# Designing an antibody Fv against an XRE family regulator

The binder covers a surface of helices and loops on an XRE family transcriptional regulator from Bacillota. At its centre is a loop running from lysine and arginine through threonine and proline, flanked by a tyrosine on one side and neighbouring phenylalanines on the other. Every structure and binding change here is computed by a model, and none is measured.

Target sequence: MRNNLRNVRIEKGFKDVEELAGLLGISASYYYKIEQGKRTPSINLAKNIADELDHTVDELFFNNKLDVSSRCQGQSITKEVI

Starting Fv: VH: QVQLVQSGAEVKKPGSSVKVSCKSSGGSIRSVRTSWVRQAPGQGLDWMGGIQPLFGAIAYAQKFQGRVTISADIFSNTAYMELNSLTSEDTAVYFCARESDGDEPSALAVWGQGTTVTVSS VL: QSALTQPPAVSGTPGQRVTISCSGSDSNDDLDFVNWYQQFPGTAPKLLIYSDNKRSSVVPDRFSGSKSGTSASLAISGLQSEDEAEYYCAADVGEDEEEVFGGGTQLTVL

Co-folded model of the target and the binder:
Amino acid sequence: MRNNLRNVRIEKGFKDVEELAGLLGISASYYYKIEQGKRTPSINLAKNIADELDHTVDELFFNNKLDVSSRCQGQSITKEVI
Amino acid sequence: QVQLVQSGAEVKKPGSSVKVSCKSSGGSIRSVRTSWVRQAPGQGLDWMGGIQPLFGAIAYAQKFQGRVTISADIFSNTAYMELNSLTSEDTAVYFCARESDGDEPSALAVWGQGTTVTVSS
Amino acid sequence: QSALTQPPAVSGTPGQRVTISCSGSDSNDDLDFVNWYQQFPGTAPKLLIYSDNKRSSVVPDRFSGSKSGTSASLAISGLQSEDEAEYYCAADVGEDEEEVFGGGTQLTVL
């Protein structure tokens, strides 16, 4: 669950995801899967979501200044500092 | 212009493992999904799994779960696929393919040349 | 068996219009983000159509995609002998990021 994304969507008045999904050009089902963490958007879709919600991609999809070591199958991905 | 160049053909014995590389030039792999697709002789396309490093997203097709490992080295801009416990049924051409930068949705716009893996005793 | 069903073969004559279907097998859910790929023998697949109906770069406008509910279609008008190839649909119909290809359709130009 991407809680920041969900909370901002509700705060911006999109209680029904169909309106937001329509603005994004995707199905409500696909949007819900993104919000649930079951789908990963492309960077352009992530930017479009952020623009519609008047937030940054970082605010919606990434927790702030987290010191997190992430590994993609034998590789280290350095944490991001905000 | 994004290009994907894969490592060369391999001949393997049953029970061994293979690791295929996929180097991207002309665009970073960090923010796009890179997928691995195989094709056995005379057969269709078979999606094996994919990785999107920015989000830390890795997915595997259920039939390969437990045998396949997909990874990426962002600094060398190279994706990898390793398949373990090989049998003759794993003889195939293995492709890497990726999204173009910024396109929606996850269409495989760029393909590597393919890597032939032959498993024989 | 794939969750996306394609006819194994279709044929046509030069100048005709042919269609290749792609159907979800087990769901009332609409297909999302249908892509179409063309593959010639001995080569890698090439993206033709993405996002249901958008042509990839340098793809002629005689190739078109459409989607209706749980099914999708690739149409090729003005059929040419160089269109003889294998065609695959793909869609996001799996769980948890899983991509699915259809079984493929061999197009023969008679």
């Amino acid at each position: 669950m991407r809680n920041n994304l969900r909370n901002v969507r509700i705060e911006k008045g999109f209680k029904d995801v169909e309106e937001l999904a329509g603005l994004l050009g995707i199905s409500a089902s696909y949007y819900y899967k993104i919000e649930q963490g079951k789908r990963t958007p492309s960077i352009n879709l992530a930017k479009n979501i952020a623009d519609e919600l008047d937030h940054t991609v970082d605010e919606l999809f990434f927790n702030n200044k987290l010191d997190v070591s992430s590994r993609c199958q034998g590789q280290s991905i350095t944490k991001e500092v905000i | 212009q994004v290009q994907l160049v894969q490592s060369g053909a391999e001949v393997k014995k049953p029970g061994s493992s293979v690791k295929v590389s996929c180097k991207s030039s002309g665009g970073s792999i960090r923010s796009v999904r890179t997928s691995w697709v195989r094709q056995a002789p005379g057969q269709g396309l078979d999606w094996m799994g994919g990785i999107q490093p920015l989000f830390g997203a890795i997915a595997y097709a259920q039939k390969f779960q437990g045998r396949v490992t997909i990874s990426a080295d962002i600094f060398s801009n190279t994706a990898y696929m390793e398949l373990n416990s090989l049998t003759s049924e794993d003889t195939a051409v293995y492709f890497c393919a990726r999204e173009s930068d910024g396109d929606e949705p996850s269409a495989l716009a760029v393909w590597g040349q393919g890597t032939t893996v032959t498993v024989s005793s | 068996q794939s969750a996306l069903t394609q006819p194994p073969a279709v044929s046509g004559t030069p100048g005709q219009r042919v269609t290749i279907s792609c159907s979800g097998s087990d769901s009332n859910d609409d297909l999302d983000f249908v892509n179409w790929y063309q593959q010639f023998p001995g080569t890698a697949p090439k993206l033709l159509i993405y996002s249901d109906n958008k042509r990839s770069s340098v793809v002629p406008d005689r190739f078109s995609g459409s989607k209706s509910g749980t099914s999708a279609s690739l149409a090729i008008s003005g059929l040419q002998s160089e269109d003889e190839a294998e065609y695959y649909c793909a869609a996001d119909v799996g769980e948890d990021e899983e991509e699915v290809f259809g079984g493929g359709t061999q197009l023969t130009v008679l």

Binder residues carry HC (heavy chain) or LC (light chain), and unprefixed residues are the target's. Numbering is sequential along each chain. Each step is compared with the reference, the best design so far.

## 1. HC P53N and E104V

Do HC P53N and E104V make this Fv a weaker binder?

Result: No, predicted binding is essentially unchanged, and the reference stays. In CDR-H2, HC Asn53 grazes Ile82, where proline had no steady partner. In CDR-H3, HC Val104 gives up glutamate's faint contact with Ser42 and Leu45. The pose shifts, but both positions seem peripheral.

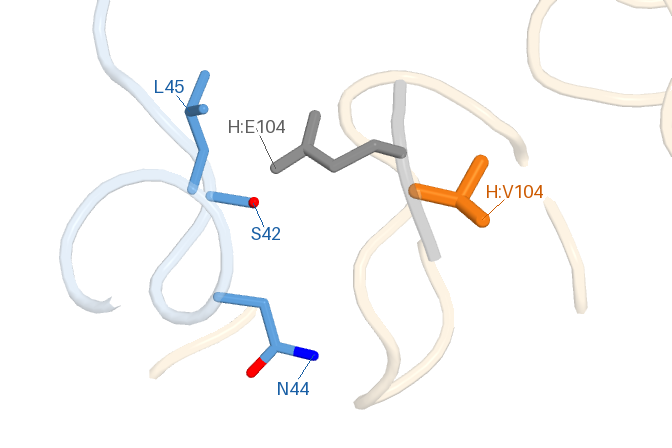
HC E104V near Ser42, Asn44 and Leu45, with the old side chain gray, the new one orange and target residues blue. The close-ups each come from a single predicted structure, whose polar contacts are dashed; a bond that most other predictions lack is treated as absent in the text.

## 2. LC E95D

Is it true, as a colleague thinks, that the LC E95D variant binds more poorly?

Result: No, modelled binding is comparable, and the reference stands. Either acid at this CDR-L3 position only brushes Arg39, so length seems to matter little, although hydrogen bonds to Thr40 and Asn44 lapse elsewhere.

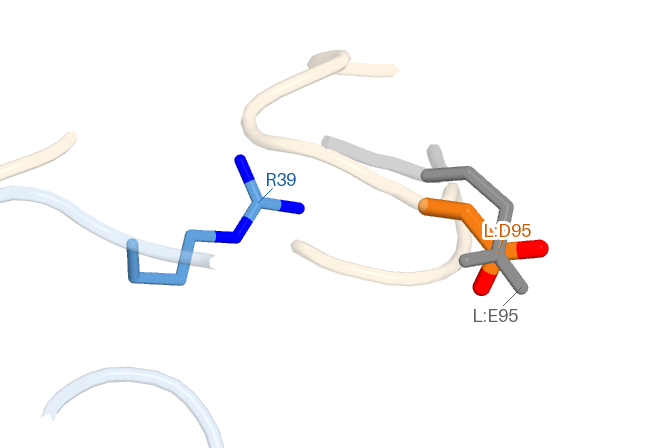
LC E95D beside Arg39.

## 3. HC L54T and F55L, LC D96F

What is the impact of HC L54T, HC F55L and LC D96F?

Result: Predicted binding strength decreases, and we discard them. The variant cannot be placed reliably, so its contacts are unknown. In the reference, HC Leu54 rests against Phe62, HC Phe55 nestles among Thr40, Pro41, Phe61 and Phe62, and LC Asp96 skims Lys38 and Arg39. Shrinking both CDR-H2 side chains may underfill a hydrophobic patch, though no mutation is isolated.

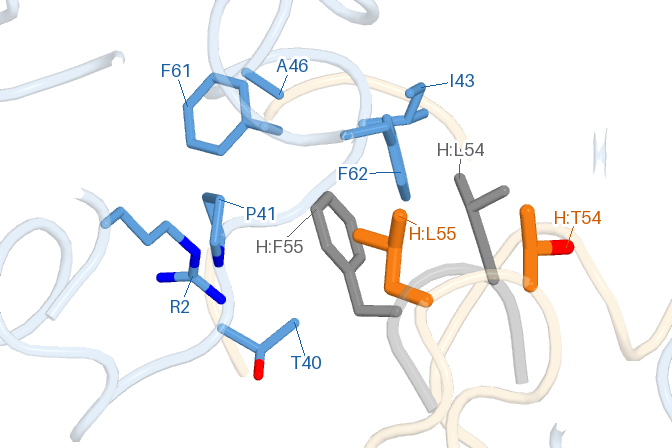
HC F55L and L54T laid onto the earlier pose, near Thr40, Pro41, Phe61 and Phe62.

## 4. LC F33Y and D96S

Suppose we can afford only improvements. Do LC F33Y and D96S qualify?

Result: They qualify; predicted binding goes up, making this the reference. In CDR-L1, LC Tyr33 keeps phenylalanine's contacts with Ile26 and Tyr30 and adds a hydrogen bond to the Ser27 backbone, as its hydroxyl allows. LC Ser96 bonds through its backbone to Arg39, which aspartate only skimmed. The pose shifts, and LC Glu95 gains a salt bridge with Lys38. Either mutation could be responsible.

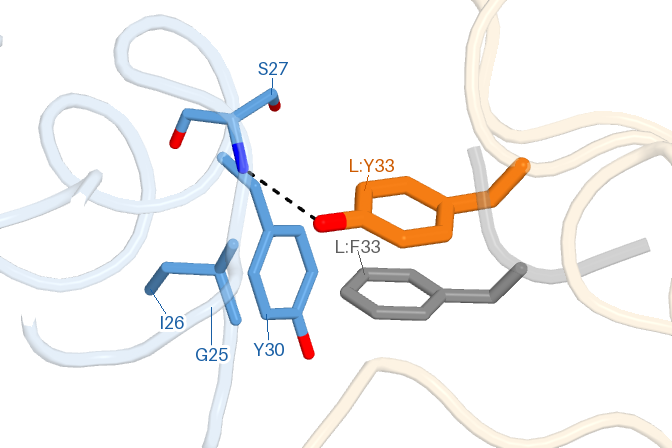
LC F33Y beside Ile26, Ser27 and Tyr30.

## 5. HC L54F and F55N, LC D32V

So if we introduce HC L54F, HC F55N and LC D32V, does binding go down?

Result: Yes, it drops sharply in the model, and we keep the reference. No trustworthy pose emerges. HC Leu54 had been touching Ile43. Polar asparagine seems a poor substitute for HC Phe55 against Phe61 and Phe62, and valine cannot make the side-chain hydrogen bond of LC Asp32 to Ser27. The blame cannot be divided.

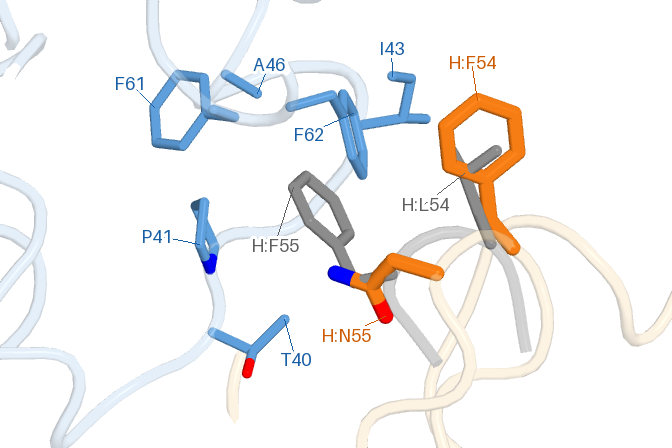
HC F55N and L54F laid onto the earlier pose, near Pro41, Ile43, Phe61 and Phe62.

## 6. HC D103P and LC Y33F

Could you tell me whether HC D103P with LC Y33F improves affinity?

Result: No, predicted affinity drops, so neither is kept. HC Pro103 leans on Asn44 but loses aspartate's hydrogen bond to Asn48. LC Phe33 still meets Ile26 and Tyr30 but lets go of Ser27. These polar losses plausibly outweigh a new salt bridge between LC Asp32 and Lys33.

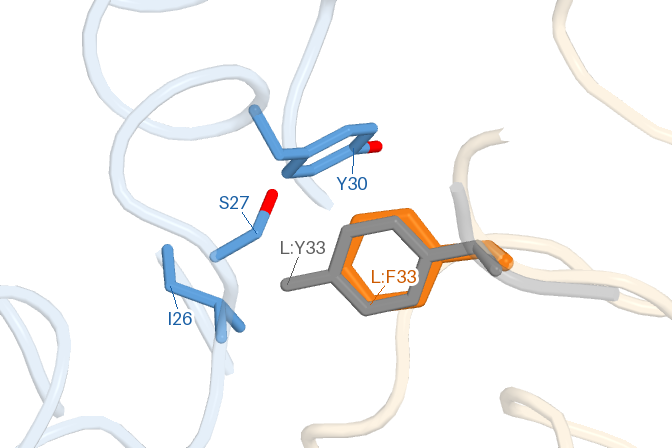
LC Y33F near Ile26, Ser27 and Tyr30, with the old binder laid onto the new pose.

## 7. HC F55M and LC G94E

Do HC F55M and LC G94E weaken the binder?

Result: Yes, it is predicted to be weaker, and the reference holds. HC Met55 reaches the same residues as phenylalanine, though a flexible chain may fit them less snugly. LC Glu94 loses glycine's backbone bond to Arg39 and merely grazes Ser29 and Lys33. CDR-L3 rearranges its contacts, giving up the Lys38 salt bridge, so either mutation could be costly.

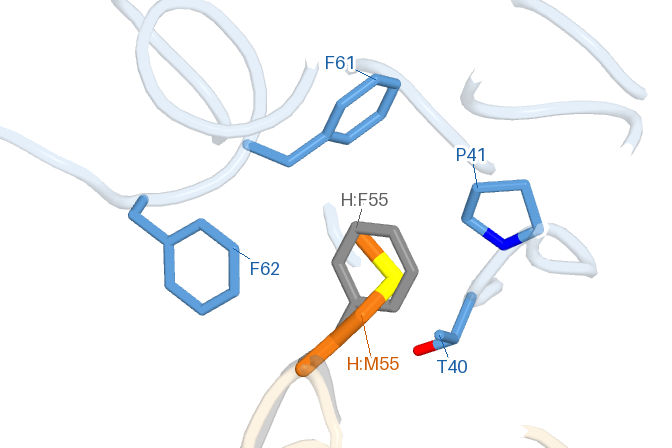
HC F55M among Thr40, Pro41, Phe61 and Phe62, with the old binder laid onto the new pose.

## 8. HC Q52Y and L54F, LC D29I

A colleague expects poorer binding from HC Q52Y, HC L54F and LC D29I. Would you agree?

Result: No, the variant is predicted to bind more strongly and becomes the reference. Where glutamine only brushed Pro41, HC Tyr52 lies against Thr40, Ser42 and Ile43 and hydrogen-bonds to the Ile43 backbone. HC Phe54 keeps leucine's contact with Ile43 and adds Phe62. LC position 29 has no steady partner before or after. The rings probably help by covering more nonpolar surface, though neither is tested alone.

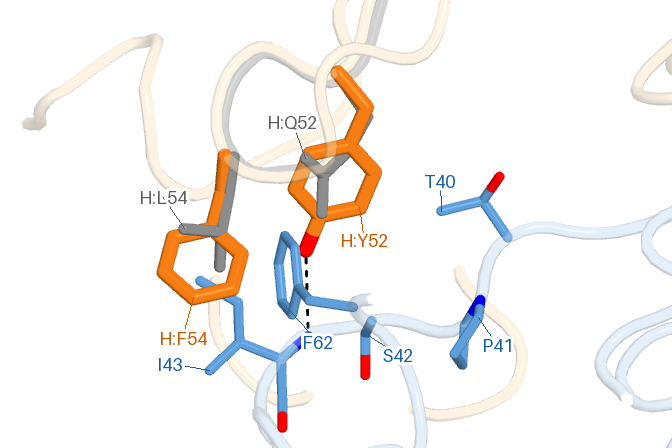
HC Q52Y and L54F against Thr40, Ser42, Ile43 and Phe62.

## 9. HC D103N

How does HC D103N affect binding strength?

Result: Predicted strength increases, and this becomes the reference. In the preceding pose, aspartate only skims Ser42, whereas HC Asn103 settles against Leu45 and hydrogen-bonds to Asn48. A neutral amide probably sits more comfortably beside leucine than a charge does, while still offering the hydrogen bonding that proline lacks.

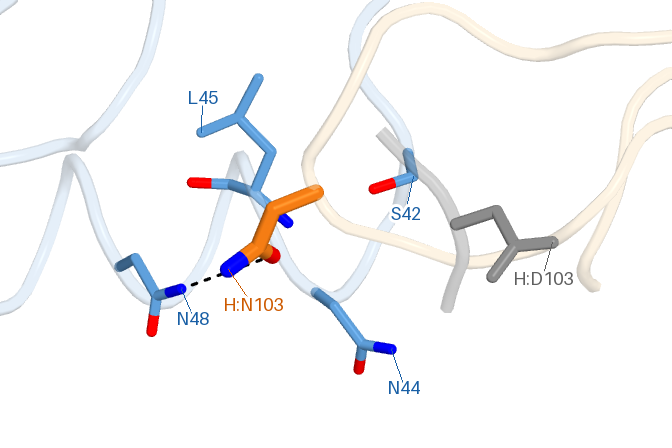
HC D103N near Ser42, Asn44, Leu45 and Asn48, with the old binder laid onto the new pose.

## 10. HC E104I

If only gains are worth paying for, does HC E104I qualify?

Result: It doesn't; computed binding goes down, and we leave it out. Neither side chain steadily touches the target, so local contacts do not explain this. The effect may be indirect, since LC Asp32 and LC Tyr33 both lose contacts with Ser27.

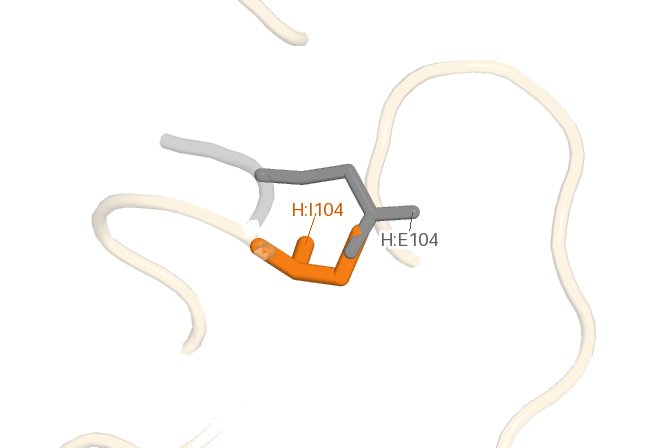
HC E104I, with no target residue close enough to be drawn.

## 11. HC F54W

If we introduce HC F54W, does binding fall?

Result: Yes, predicted binding falls steeply, so phenylalanine stays. HC Trp54 touches Ile43 and Phe62 just as phenylalanine does, but HC Phe55 loses Ala46 and LC Asp92 loses its backbone bond to Lys33. The larger ring may crowd the site, though the contacts hardly account for so large a loss.

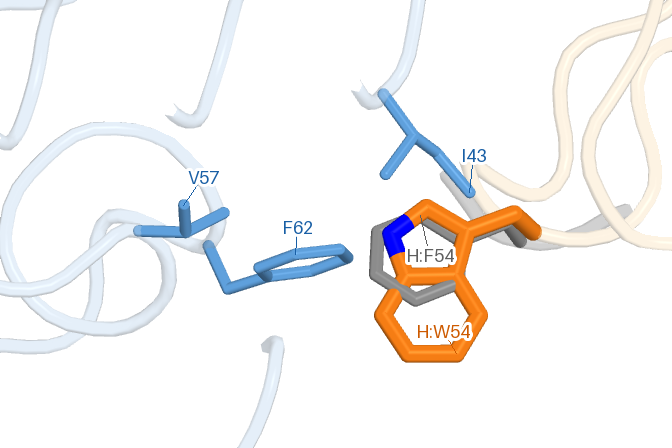
HC F54W beside Ile43, Val57 and Phe62.

## 12. HC Y52L

Can you say whether HC Y52L improves affinity?

Result: No, modelled affinity drops, and the reference is retained. Tyrosine's close fit against Thr40, Ser42 and Ile43, including its hydrogen bond, gives way to leucine's glancing contact with Thr40, Pro41 and Ser42. Hydrophobicity alone seems insufficient; this stretch appears to suit a broad, flat ring.

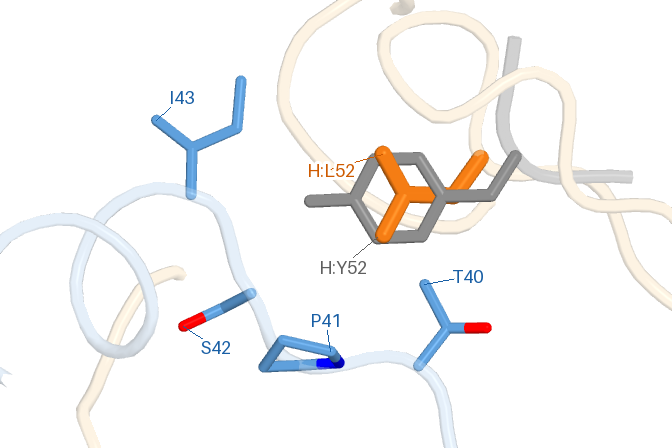
HC Y52L near Thr40, Pro41, Ser42 and Ile43.

## 13. HC Y52F and LC E97D

Do HC Y52F and LC E97D make a weaker binder?

Result: No, a stronger one by prediction, and it becomes the reference. HC Phe52 keeps tyrosine's packing without the bond to Ile43, suggesting that the ring is what counts. The shorter LC Asp97 preserves glutamate's backbone pairing with Lys38, contact with Arg39 and hydrogen bonds to Thr40. HC Phe54 also reaches Val57. The fit may be tighter, but we cannot credit either mutation alone.

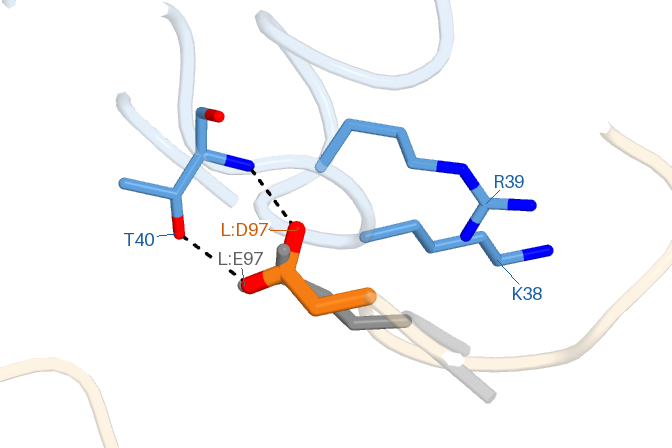
LC E97D beside Lys38, Arg39 and Thr40.

## 14. HC S31P and E104R, LC Y33H

Is a colleague right that HC S31P, HC E104R and LC Y33H together bind more poorly?

Result: Yes, far more poorly in the model, and none is kept. In CDR-H1, HC Pro31 grazes Ile43 as serine did. HC Arg104 loses glutamate's faint contact with Ile26 and Tyr30. LC His33 retains Tyr30 but loses tyrosine's packing and hydrogen bond at Ser27, perhaps through shorter reach. HC Asn103 also loses a bond to Asn44, so several causes may combine.

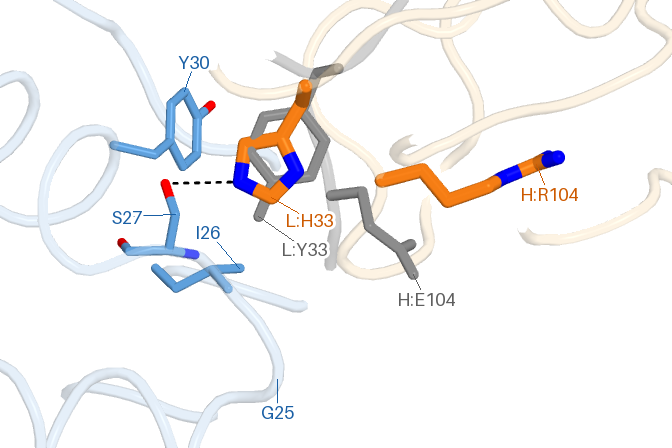
LC Y33H and HC E104R near Ile26, Ser27 and Tyr30.

## 15. LC E95D and D97N

What do LC E95D and D97N do to binding strength?

Result: Predicted strength decreases, and the reference stays. LC Asp95 loses glutamate's backbone bond to Arg39 and only skims Lys33 and Lys38. LC Asn97 touches Lys38 and bonds to Arg39 but abandons aspartate's hold on Thr40. Since LC E95D was neutral in an earlier setting, suspicion falls on removing the charge beside this basic loop.

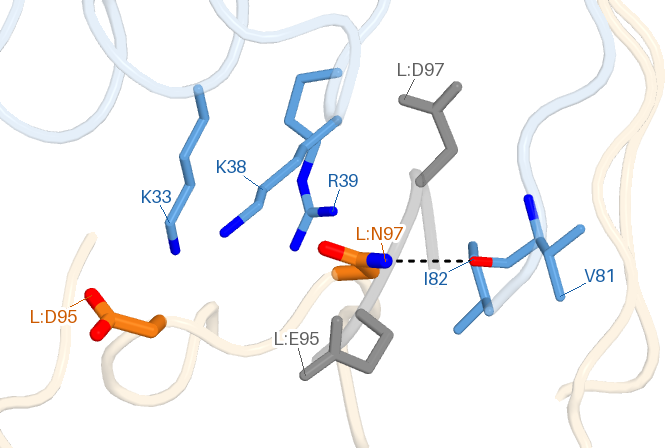
LC D97N and E95D near Lys33, Lys38 and Arg39, with the old binder laid onto the new pose.

## What this target wants

The best design comes from step 13 and carries HC Q52F, L54F and D103N with LC D29I, F33Y, D96S and E97D. It is predicted to bind far better than the start, with a confidently modelled interface.

Final Fv: VH: QVQLVQSGAEVKKPGSSVKVSCKSSGGSIRSVRTSWVRQAPGQGLDWMGGIFPFFGAIAYAQKFQGRVTISADIFSNTAYMELNSLTSEDTAVYFCARESDGNEPSALAVWGQGTTVTVSS VL: QSALTQPPAVSGTPGQRVTISCSGSDSNIDLDYVNWYQQFPGTAPKLLIYSDNKRSSVVPDRFSGSKSGTSASLAISGLQSEDEAEYYCAADVGESDEEVFGGGTQLTVL

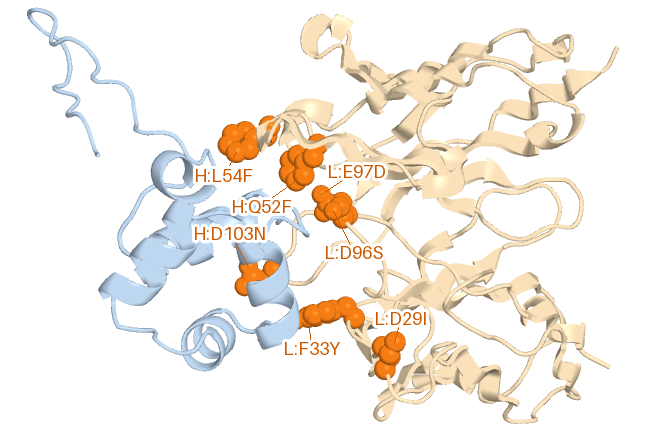
The final complex, with the target pale blue, the binder pale orange and side chains that differ from the start as orange spheres.

The predictions favor phenylalanines at HC 52, 54 and 55, covering Thr40 through Ile43, Val57, Phe61 and Phe62. In CDR-H3 they favor a neutral amide at HC 103, beside Asn44, Leu45 and Asn48, while HC Asp101 bonds to Ser42 and the adjoining backbone.

On the light chain, they favor tyrosine at LC 33 for Ser27 and Tyr30, and an acidic CDR-L3 facing the basic surface. There LC Asp92 pairs with Lys33 and Arg39, LC Gly94 bonds to Arg39 through its backbone, and LC Asp97 holds Thr40.

They argue against tryptophan at HC 54, leucine at HC 52 and isoleucine at HC 104. With less certainty, because other mutations came along, they also discourage replacing HC Phe55, LC Tyr33 or LC Gly94, or neutralizing LC Asp97.